The target is a GNAT family acetyltransferase from Coprococcus.

Target sequence: MVNRVDLLAFEFYKKKPFKGSDTGARYMVTKEEVVSGVAEDGTEEKKTVLACYMWPEPFCFEATADEVKIRGEFPFSEEGLGQAVDYINKHHDEVAHED

Starting nanobody, numbered sequentially along the chain: QVQLVESGGGLVQAGGSLRLSCAASGRFSRFGNMGWYRQAPGKQRELVAAINYDGITAYGDFVKGRFTISRGNAKNTVYLQMNSLSVEDTAVYYCAADRTLYPDPRSLLYARYDYWGQGTQVTVSS

In silico complex, binder last:
């Protein structure tokens, strides 16, 4: 189980991702820019989000196949960090037991 | 490798109903989103319906309440209940899946999908 205190202060995520683990599962919480809409003229609208990835041990993010990673997308805020904690704990058992 | 297998397509009379099913194969079957797209001859592929892991849905404008997307208990299966079908609904219907959880309907409308099925033909006769 991961708690909010196991993650860094929100200000850290403005500059760097944070990686951690919880018994059989690994996670990364990071800032990302994503498409949030498309204007009538076809222009892509962007927003900043907090992305949370999870994958099973034993490999690091870069060495783990993309198909076994899951990703959640949350508001770029303290509230979003709380949602990321909930996401990690909600999916932990299935991720930790993936072959 | 993840495979998506559609079923339930076929020939149906206008005004009729059809239920499409899609199952994801593979050991890691928890997708953030699953959805249905369709493509009629000479047209671009268009979103029919999408549903995220938490049950939030989005629909293409042309659906107008006629179709309902739902997700199986195991989260690796998605269904499309199609009612009040018309000739204009004739198309190949594709199941799609992606591992990202998009938390709201607007984000679901613009989701990009990494996994696609081969499609199932739906033909609506007058």
């Amino acid at each position: 189980m991961v708690n909010r205190v196991d993650l860094l202060a929100f200000e850290f995520y403005k500059k760097k991702p944070f990686k951690g683990s919880d018994t059989g599962a690994r996670y990364m919480v990071t800032k990302e820019e994503v498409v949030s809409g498309v204007a009538e003229d076809g222009t892509e609208e962007k927003k900043t989000v907090l992305a949370c990835y999870m994958w099973p041990e034993p490999f690091c993010f870069e060495a783990t196949a993309d198909e076994v990673k899951i990703r959640g997308e949350f508001p770029f805020s303290e509230e979003g960090l709380g949602q990321a904690v909930d996401y990690i704990n909600k999916h932990h058992d299935e991720v930790a037991h993936e072959d | 490798q993840v495979q998506l297998v559609e079923s339930g397509g076929g020939l149906v009379q206008a005004g009729g109903s059809l239920r499409l099913s899609c199952a994801a194969s593979g050991r890691f079957s928890r997708f953030g989103n699953m959805g249905w797209y369709r493509q009629a001859p000479g047209k671009q592929r268009e979103l029919v319906a999408a549903i995220n892991y938490d049950g939030i849905t989005a629909y293409g404008d042309f659906v107008k309440g006629r179709f309902t997307i739902s997700r199986g208990n195991a989260k690796n299966t998605v269904y499309l209940q199609m009612n009040s079908l018309s000739v204009e609904d004739t198309a190949v219907y594709y199941c799609a899946a992606d591992r990202t959880l998009y938390p709201d309907p607007r984000s679901l409308l613009y989701a990009r999908y990494d996994y696609w099925g081969q499609g199932t033909q739906v033909t609506v006769s007058s």

All structures and binding outcomes here were computed, not measured.

## Mutant 1

The short version for the binder mutations Phe28 to Arg, Leu101 to Tyr and Ser107 to Tyr: likely worse binding. Phe28 had rested on target Val68 and Ile70, and Leu101 on target Tyr87, while Ser107 grazed target Lys47. Arginine may have suited the hydrophobic patch poorly, but no reliable pose emerged. The starting design remained the parent, the best design so far.

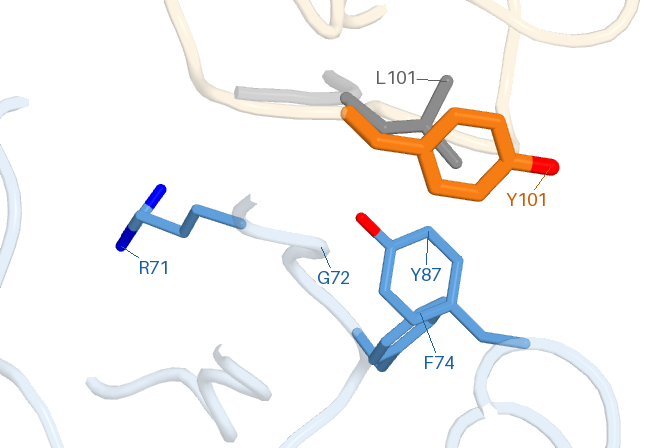
Leu101 to Tyr near target Phe74 and Tyr87, with the old side chain gray, the new one orange and target residues blue. Throughout, dashed lines are the polar contacts of just the one model drawn; some don't hold up in repeat predictions, and the text doesn't count them.

## Mutant 2

Introducing Arg27 to Asn and Leu101 to Tyr greatly raised predicted affinity, making this the parent. In CDR3, Tyr101 kept the backbone hydrogen bonds to target Arg71 and Glu73 and extended its packing from target Tyr87 to Phe74 and His91, plausibly suiting those aromatic neighbours. The pose shifted and Asn27 met target Glu67, so neither mutation earned sole credit.

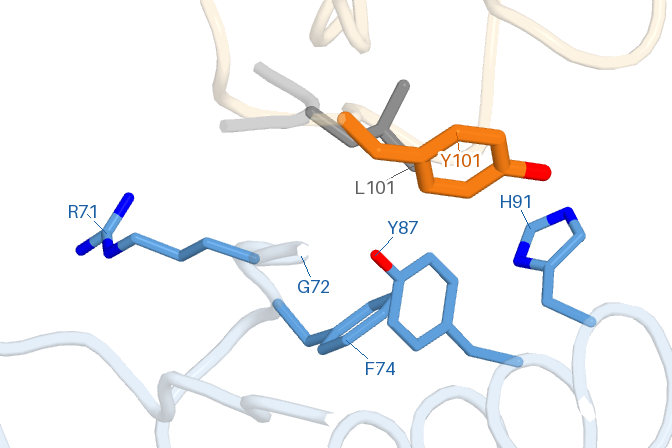
Leu101 to Tyr among target Phe74, Tyr87 and His91.

## Mutant 3

The predicted outcome of Arg30 to Tyr and Tyr53 to Ser was a large loss of binding. Arg30 in CDR1 gave up a salt bridge to target Glu94, and Tyr53 in CDR2 a hydrogen bond to the same residue. In the shifted pose, both replacements only skimmed the target.

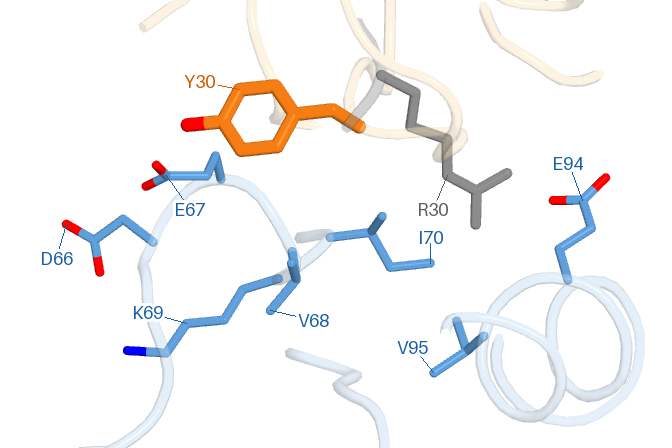
Arg30 to Tyr near target Val68, Ile70 and Glu94.

## Mutant 4

With Phe28 to Glu, Thr100 to Arg and Arg112 to Phe included, the binder was expected to fall far below the parent. The original residues had contacted target Glu67, Arg71 and Val35, respectively. No dependable pose emerged, though the first two mutations could have brought like charges together.

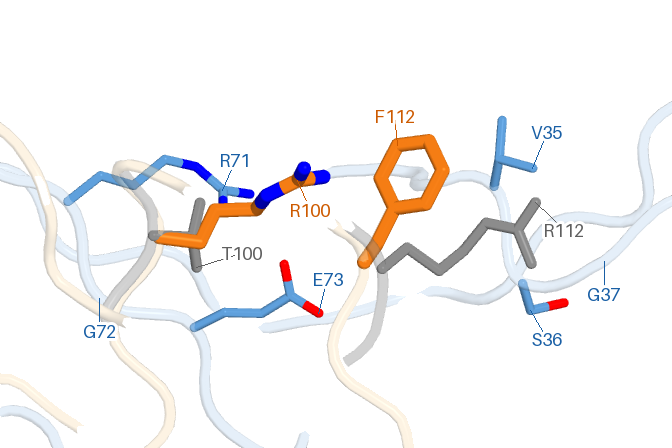
Thr100 to Arg and Arg112 to Phe, overlaid on the parent's pose near target Arg71 and Val35.

## Mutant 5

The modelled affinity of the Arg99 to Gln and Tyr101 to Asn mutant came out far behind the parent's. Arg99 had hydrogen-bonded to the backbone of target Asp66, and Tyr101 had sat among the target's aromatic rings. Smaller amides might have served neither role, but the pose was uncertain.

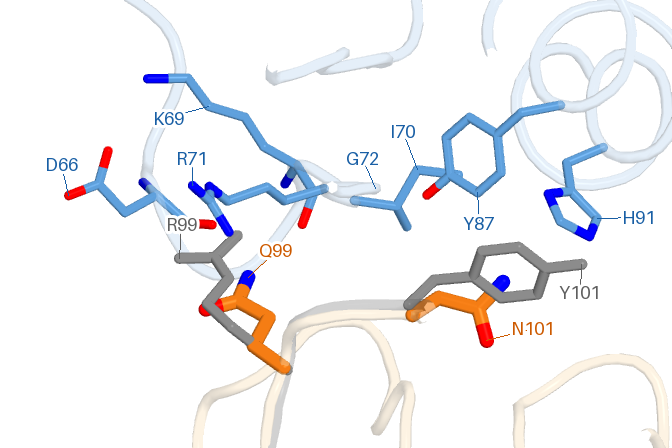
Arg99 to Gln and Tyr101 to Asn, overlaid on the parent's pose near target Asp66 and Tyr87.

## Mutant 6

The short version for Arg30 to Tyr, Asn33 to Ala and Asp114 to Arg: likely better binding. All three were carried forward. Tyr30 lay against target Ile70 and His91 without the old salt bridge, and position 33 still made no lasting contact. Arg114 reached target Glu67, where positive charge plausibly fitted better than negative. As the pose shifted, Arg99 gained hydrogen bonds to the backbone of target Glu67 and Val68.

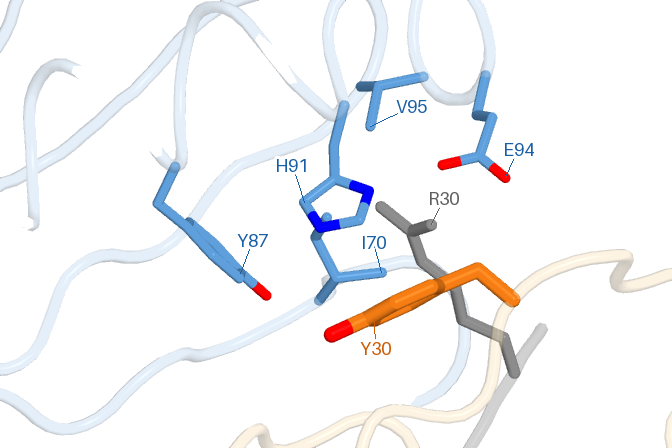
Arg30 to Tyr beside target Ile70, His91 and Glu94.

## Mutant 7

Introducing Tyr53 to Asn and Arg99 to Glu sharply lowered predicted affinity. Tyr53 had leaned on target Lys90 and His91. No trustworthy pose was found, but a glutamate side chain could not have donated arginine's hydrogen bonds to the target backbone.

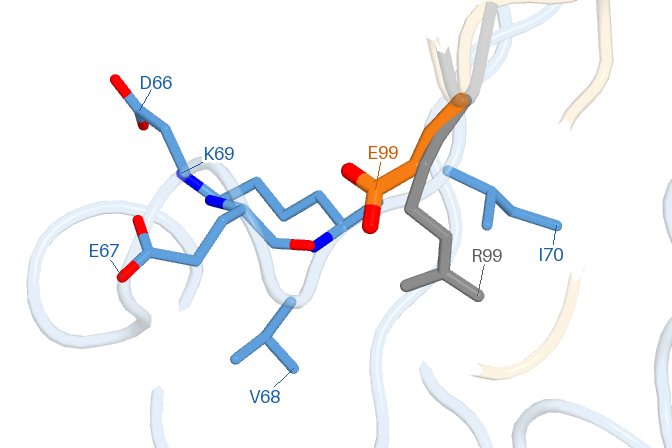
Arg99 to Glu, overlaid on the parent's pose near target Glu67 and Val68.

## Mutant 8

The computed outcome of Tyr53 to Thr and Arg99 to Tyr was a loss of binding. Thr53 only brushed target Lys90. Tyr99 still touched target Ile70 but lacked arginine's hydrogen bonds, and Arg114 left target Glu67. Packing alone seemed insufficient at position 99.

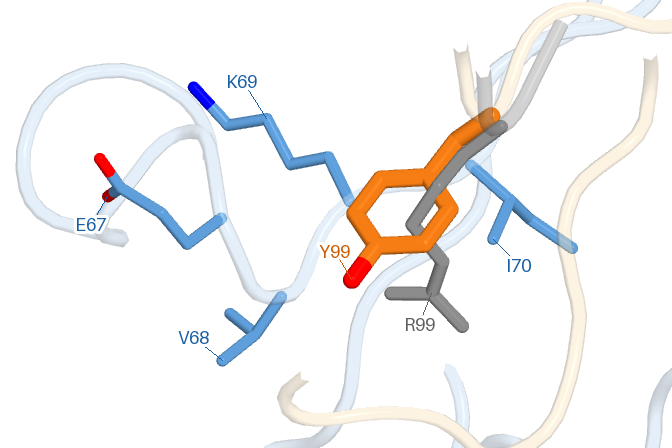
Arg99 to Tyr beside target Glu67, Val68 and Ile70.

## Mutant 9

With Phe28 to Lys, Pro103 to His and Arg106 to Leu included, the binder was predicted to underperform the parent. Lys28 loosened the contact with target Glu67, and Leu106 lost a hydrogen bond to the backbone of target Ser36. These losses may have outweighed His103's new bond to the backbone of target Glu73 and its packing against target Phe74 and Pro75.

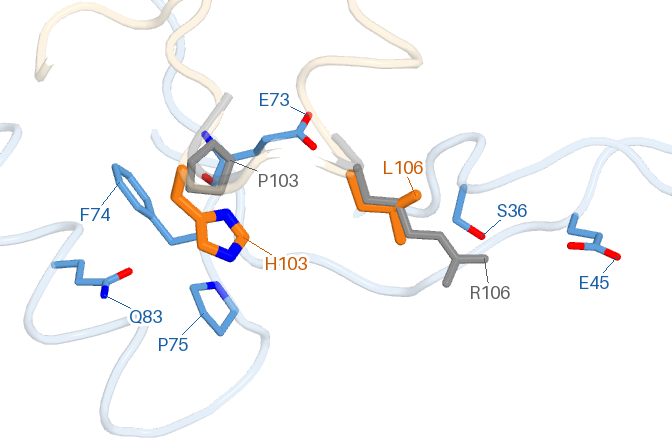
Pro103 to His and Arg106 to Leu near target Glu73, Phe74 and Ser36.

## Mutant 10

The predicted affinity of the Tyr30 to Ile and Tyr102 to Asp mutant fell far behind the parent's. Ile30 kept contact with target Ile70 but exchanged His91 for Glu94. Asp102 put a negative charge beside target Glu73, where tyrosine had packed, suggesting repulsion. Arg99 also lost hydrogen bonds to target Val68 and Arg71.

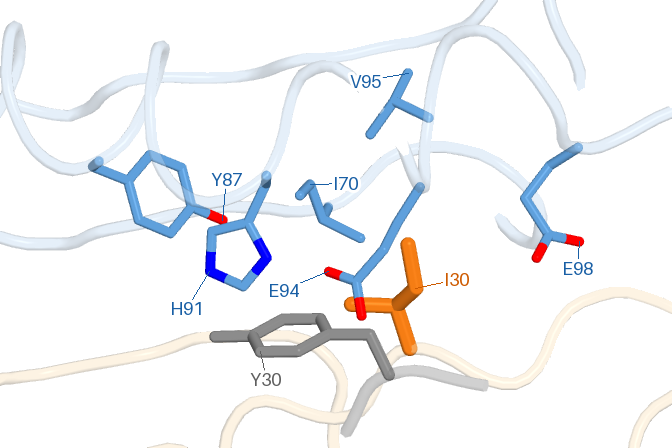
Tyr30 to Ile near target Ile70, His91 and Glu94.

## Mutant 11

The short version for Ser29 to Asn, Tyr53 to Trp and Asp54 to Gln: likely worse binding. Asn29 settled against target Glu94, and Trp53 kept target Lys90 but lost His91. Neutral Gln54 gave up the salt bridge to target Lys90, a plausible cost.

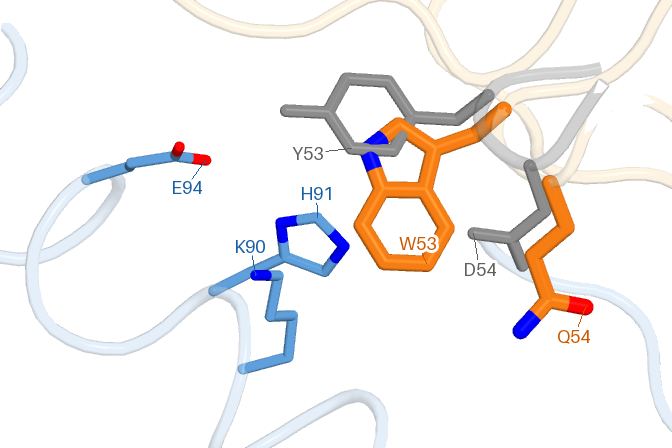
Tyr53 to Trp and Asp54 to Gln near target Lys90 and His91.

## Mutant 12

Introducing Asn27 to Arg, Tyr53 to Ser and Arg106 to Ser raised predicted affinity, and this mutant became the parent. The contacts did not explain the gain. The restored Arg27 only grazed target Val68 and Glu98, Ser53 left target Lys90 and His91, and Ser106 lost the hydrogen bond to target Ser36.

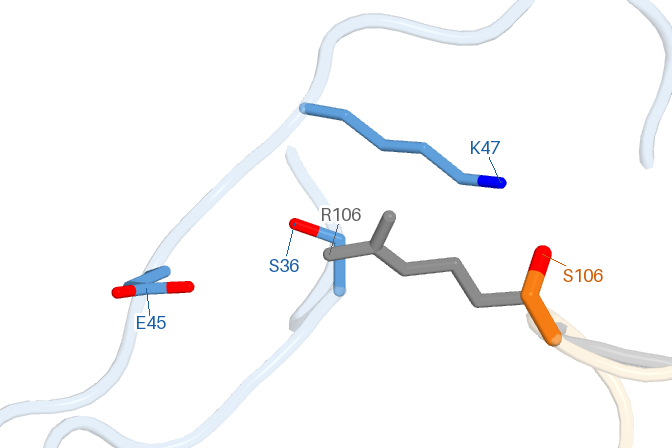
Arg106 to Ser near target Ser36 and Lys47.

## Mutant 13

The modelled outcome of Arg99 to Trp, Tyr110 to Phe and Arg114 to Lys was a large loss of binding. Trp99 stayed on target Ile70 but forfeited arginine's hydrogen bonds and its salt bridge to target Glu98. Lys114 scarcely reached target Asp66 and Glu67. Phe110 preserved its packing, leaving the lost arginines as the likelier cause.

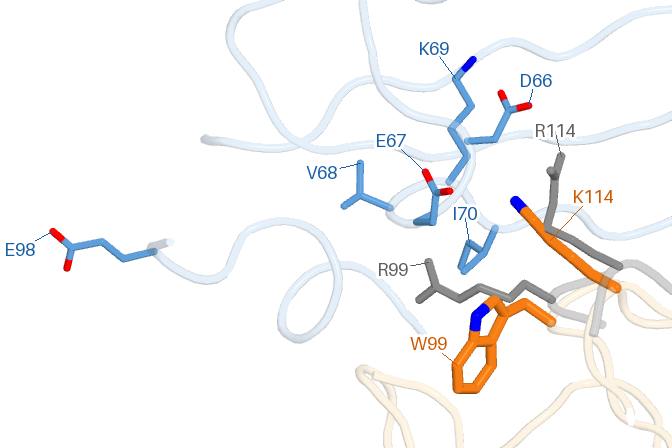
Arg99 to Trp and Arg114 to Lys near target Glu67, Ile70 and Glu98.

## Mutant 14

With Phe28 to Arg and Pro103 to Arg included, the binder was expected to trail the parent badly. Arg28 formed a salt bridge with target Glu98 but left Glu67, while Arg103 moved from target Glu73 to Gln83. Asp104 also paired with target Lys47, yet the new salt bridges apparently could not replace the lost packing.

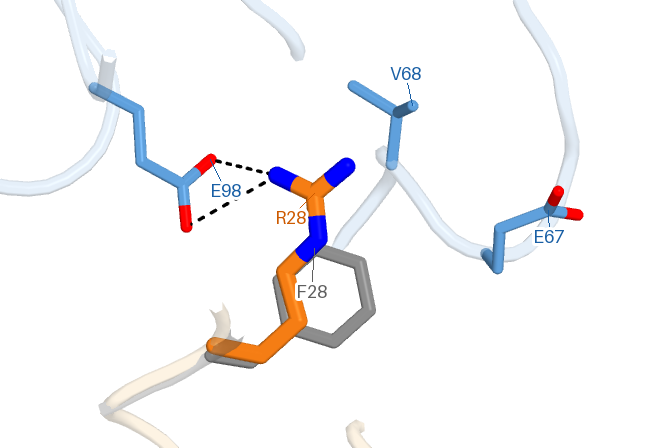
Phe28 to Arg beside target Glu67, Val68 and Glu98.

## Mutant 15

The computed affinity of the Arg27 to Lys, Ser106 to Ala and Tyr110 to Phe mutant came out about even with that of the parent, which was kept. Positions 27 and 106 remained peripheral. Phe110 covered target Val35, Ser36 and Gly37 as tyrosine had, suggesting the hydroxyl was dispensable.

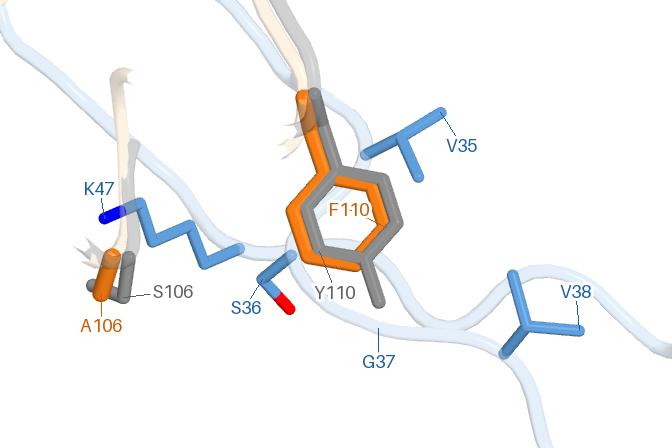
Tyr110 to Phe and Ser106 to Ala near target Val35, Gly37 and Lys47.

## Mutant 16

The short version for Tyr102 to His, Ser107 to Gly and Arg114 to Ile: much worse predicted binding. His102 hydrogen-bonded to target Glu73, but Gly107 lost the bond to target Lys47 and Ile114 left target Asp66 and Glu67. Arg99 also lost bonds to the target backbone, hinting that Arg114 helped seat CDR3.

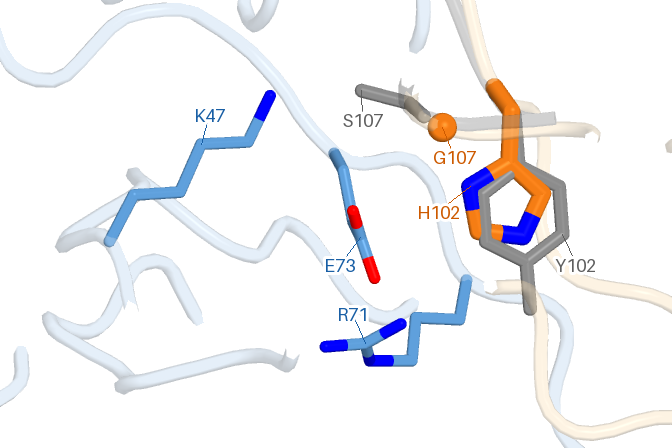
Tyr102 to His and Ser107 to Gly near target Glu73 and Lys47.

## Mutant 17

Introducing Phe28 to Lys, Ser107 to Asp and Arg114 to Asn greatly lowered predicted affinity. Asp107 gained a salt bridge to target Lys47, but Lys28 lost the ring's packing, Asn114 disengaged, and Arg99 let go of target Val68, Ile70 and Arg71. Again, a new charge pair seemed poor compensation.

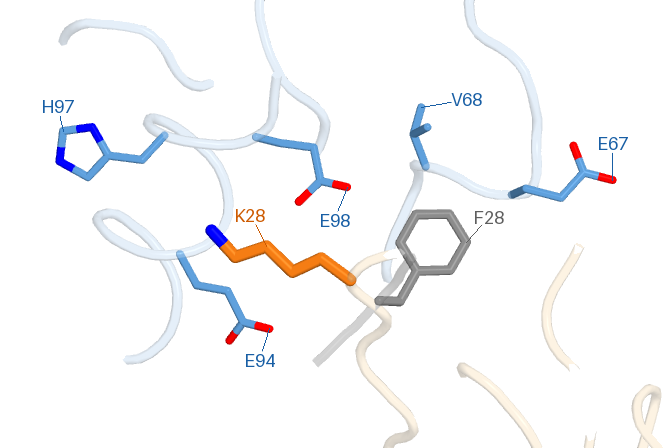
Phe28 to Lys near target Glu67, Val68 and Glu98.

## What the predictions favored

Mutant 12 was the best overall, with predicted binding far better than the start's. Relative to the start, it carried Arg30 to Tyr, Asn33 to Ala, Tyr53 to Ser, Leu101 to Tyr, Arg106 to Ser and Asp114 to Arg.

Final sequence: QVQLVESGGGLVQAGGSLRLSCAASGRFSYFGAMGWYRQAPGKQRELVAAINSDGITAYGDFVKGRFTISRGNAKNTVYLQMNSLSVEDTAVYYCAADRTYYPDPSSLLYARYRYWGQGTQVTVSS

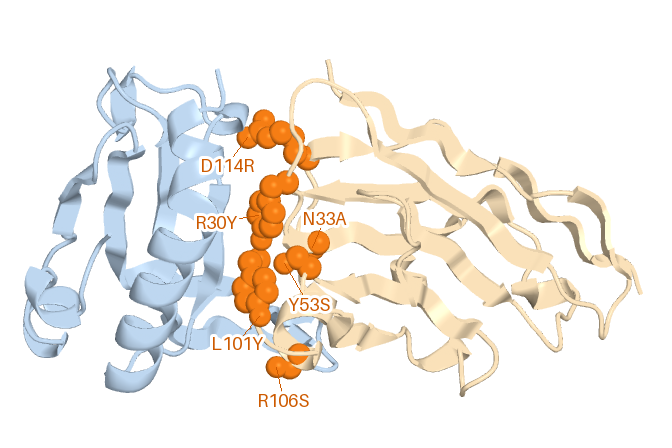
The final complex, with the target pale blue, the binder pale orange and side chains differing from the start as orange spheres.

Mutations always came in groups, so each position's preference remained an inference. In CDR3, the predictions favored Arg99 bonding to the backbone of target Glu67 and Val68, with Arg114 against acidic target Asp66 and Glu67. They also favored Tyr101 pairing with the target strand at Arg71 and Glu73, its ring against target Phe74 and Tyr87. Tyr102 and Pro103 covered target Glu73, Ser107 bonded to target Lys47, and either Tyr or Phe served at 110.

Elsewhere, the favored binder had aromatic CDR1 residues, Phe28 on target Glu67, Val68 and Glu98 and Tyr30 on target Ile70 and His91, plus acidic Asp54 facing target Lys90. Context mattered: Tyr30, Ser53 and Tyr101 were each introduced in both better and worse mutants. The predictions argued against charge at 28, an acid at 102, replacing Pro103 or either key arginine, and trading established packing for a new salt bridge.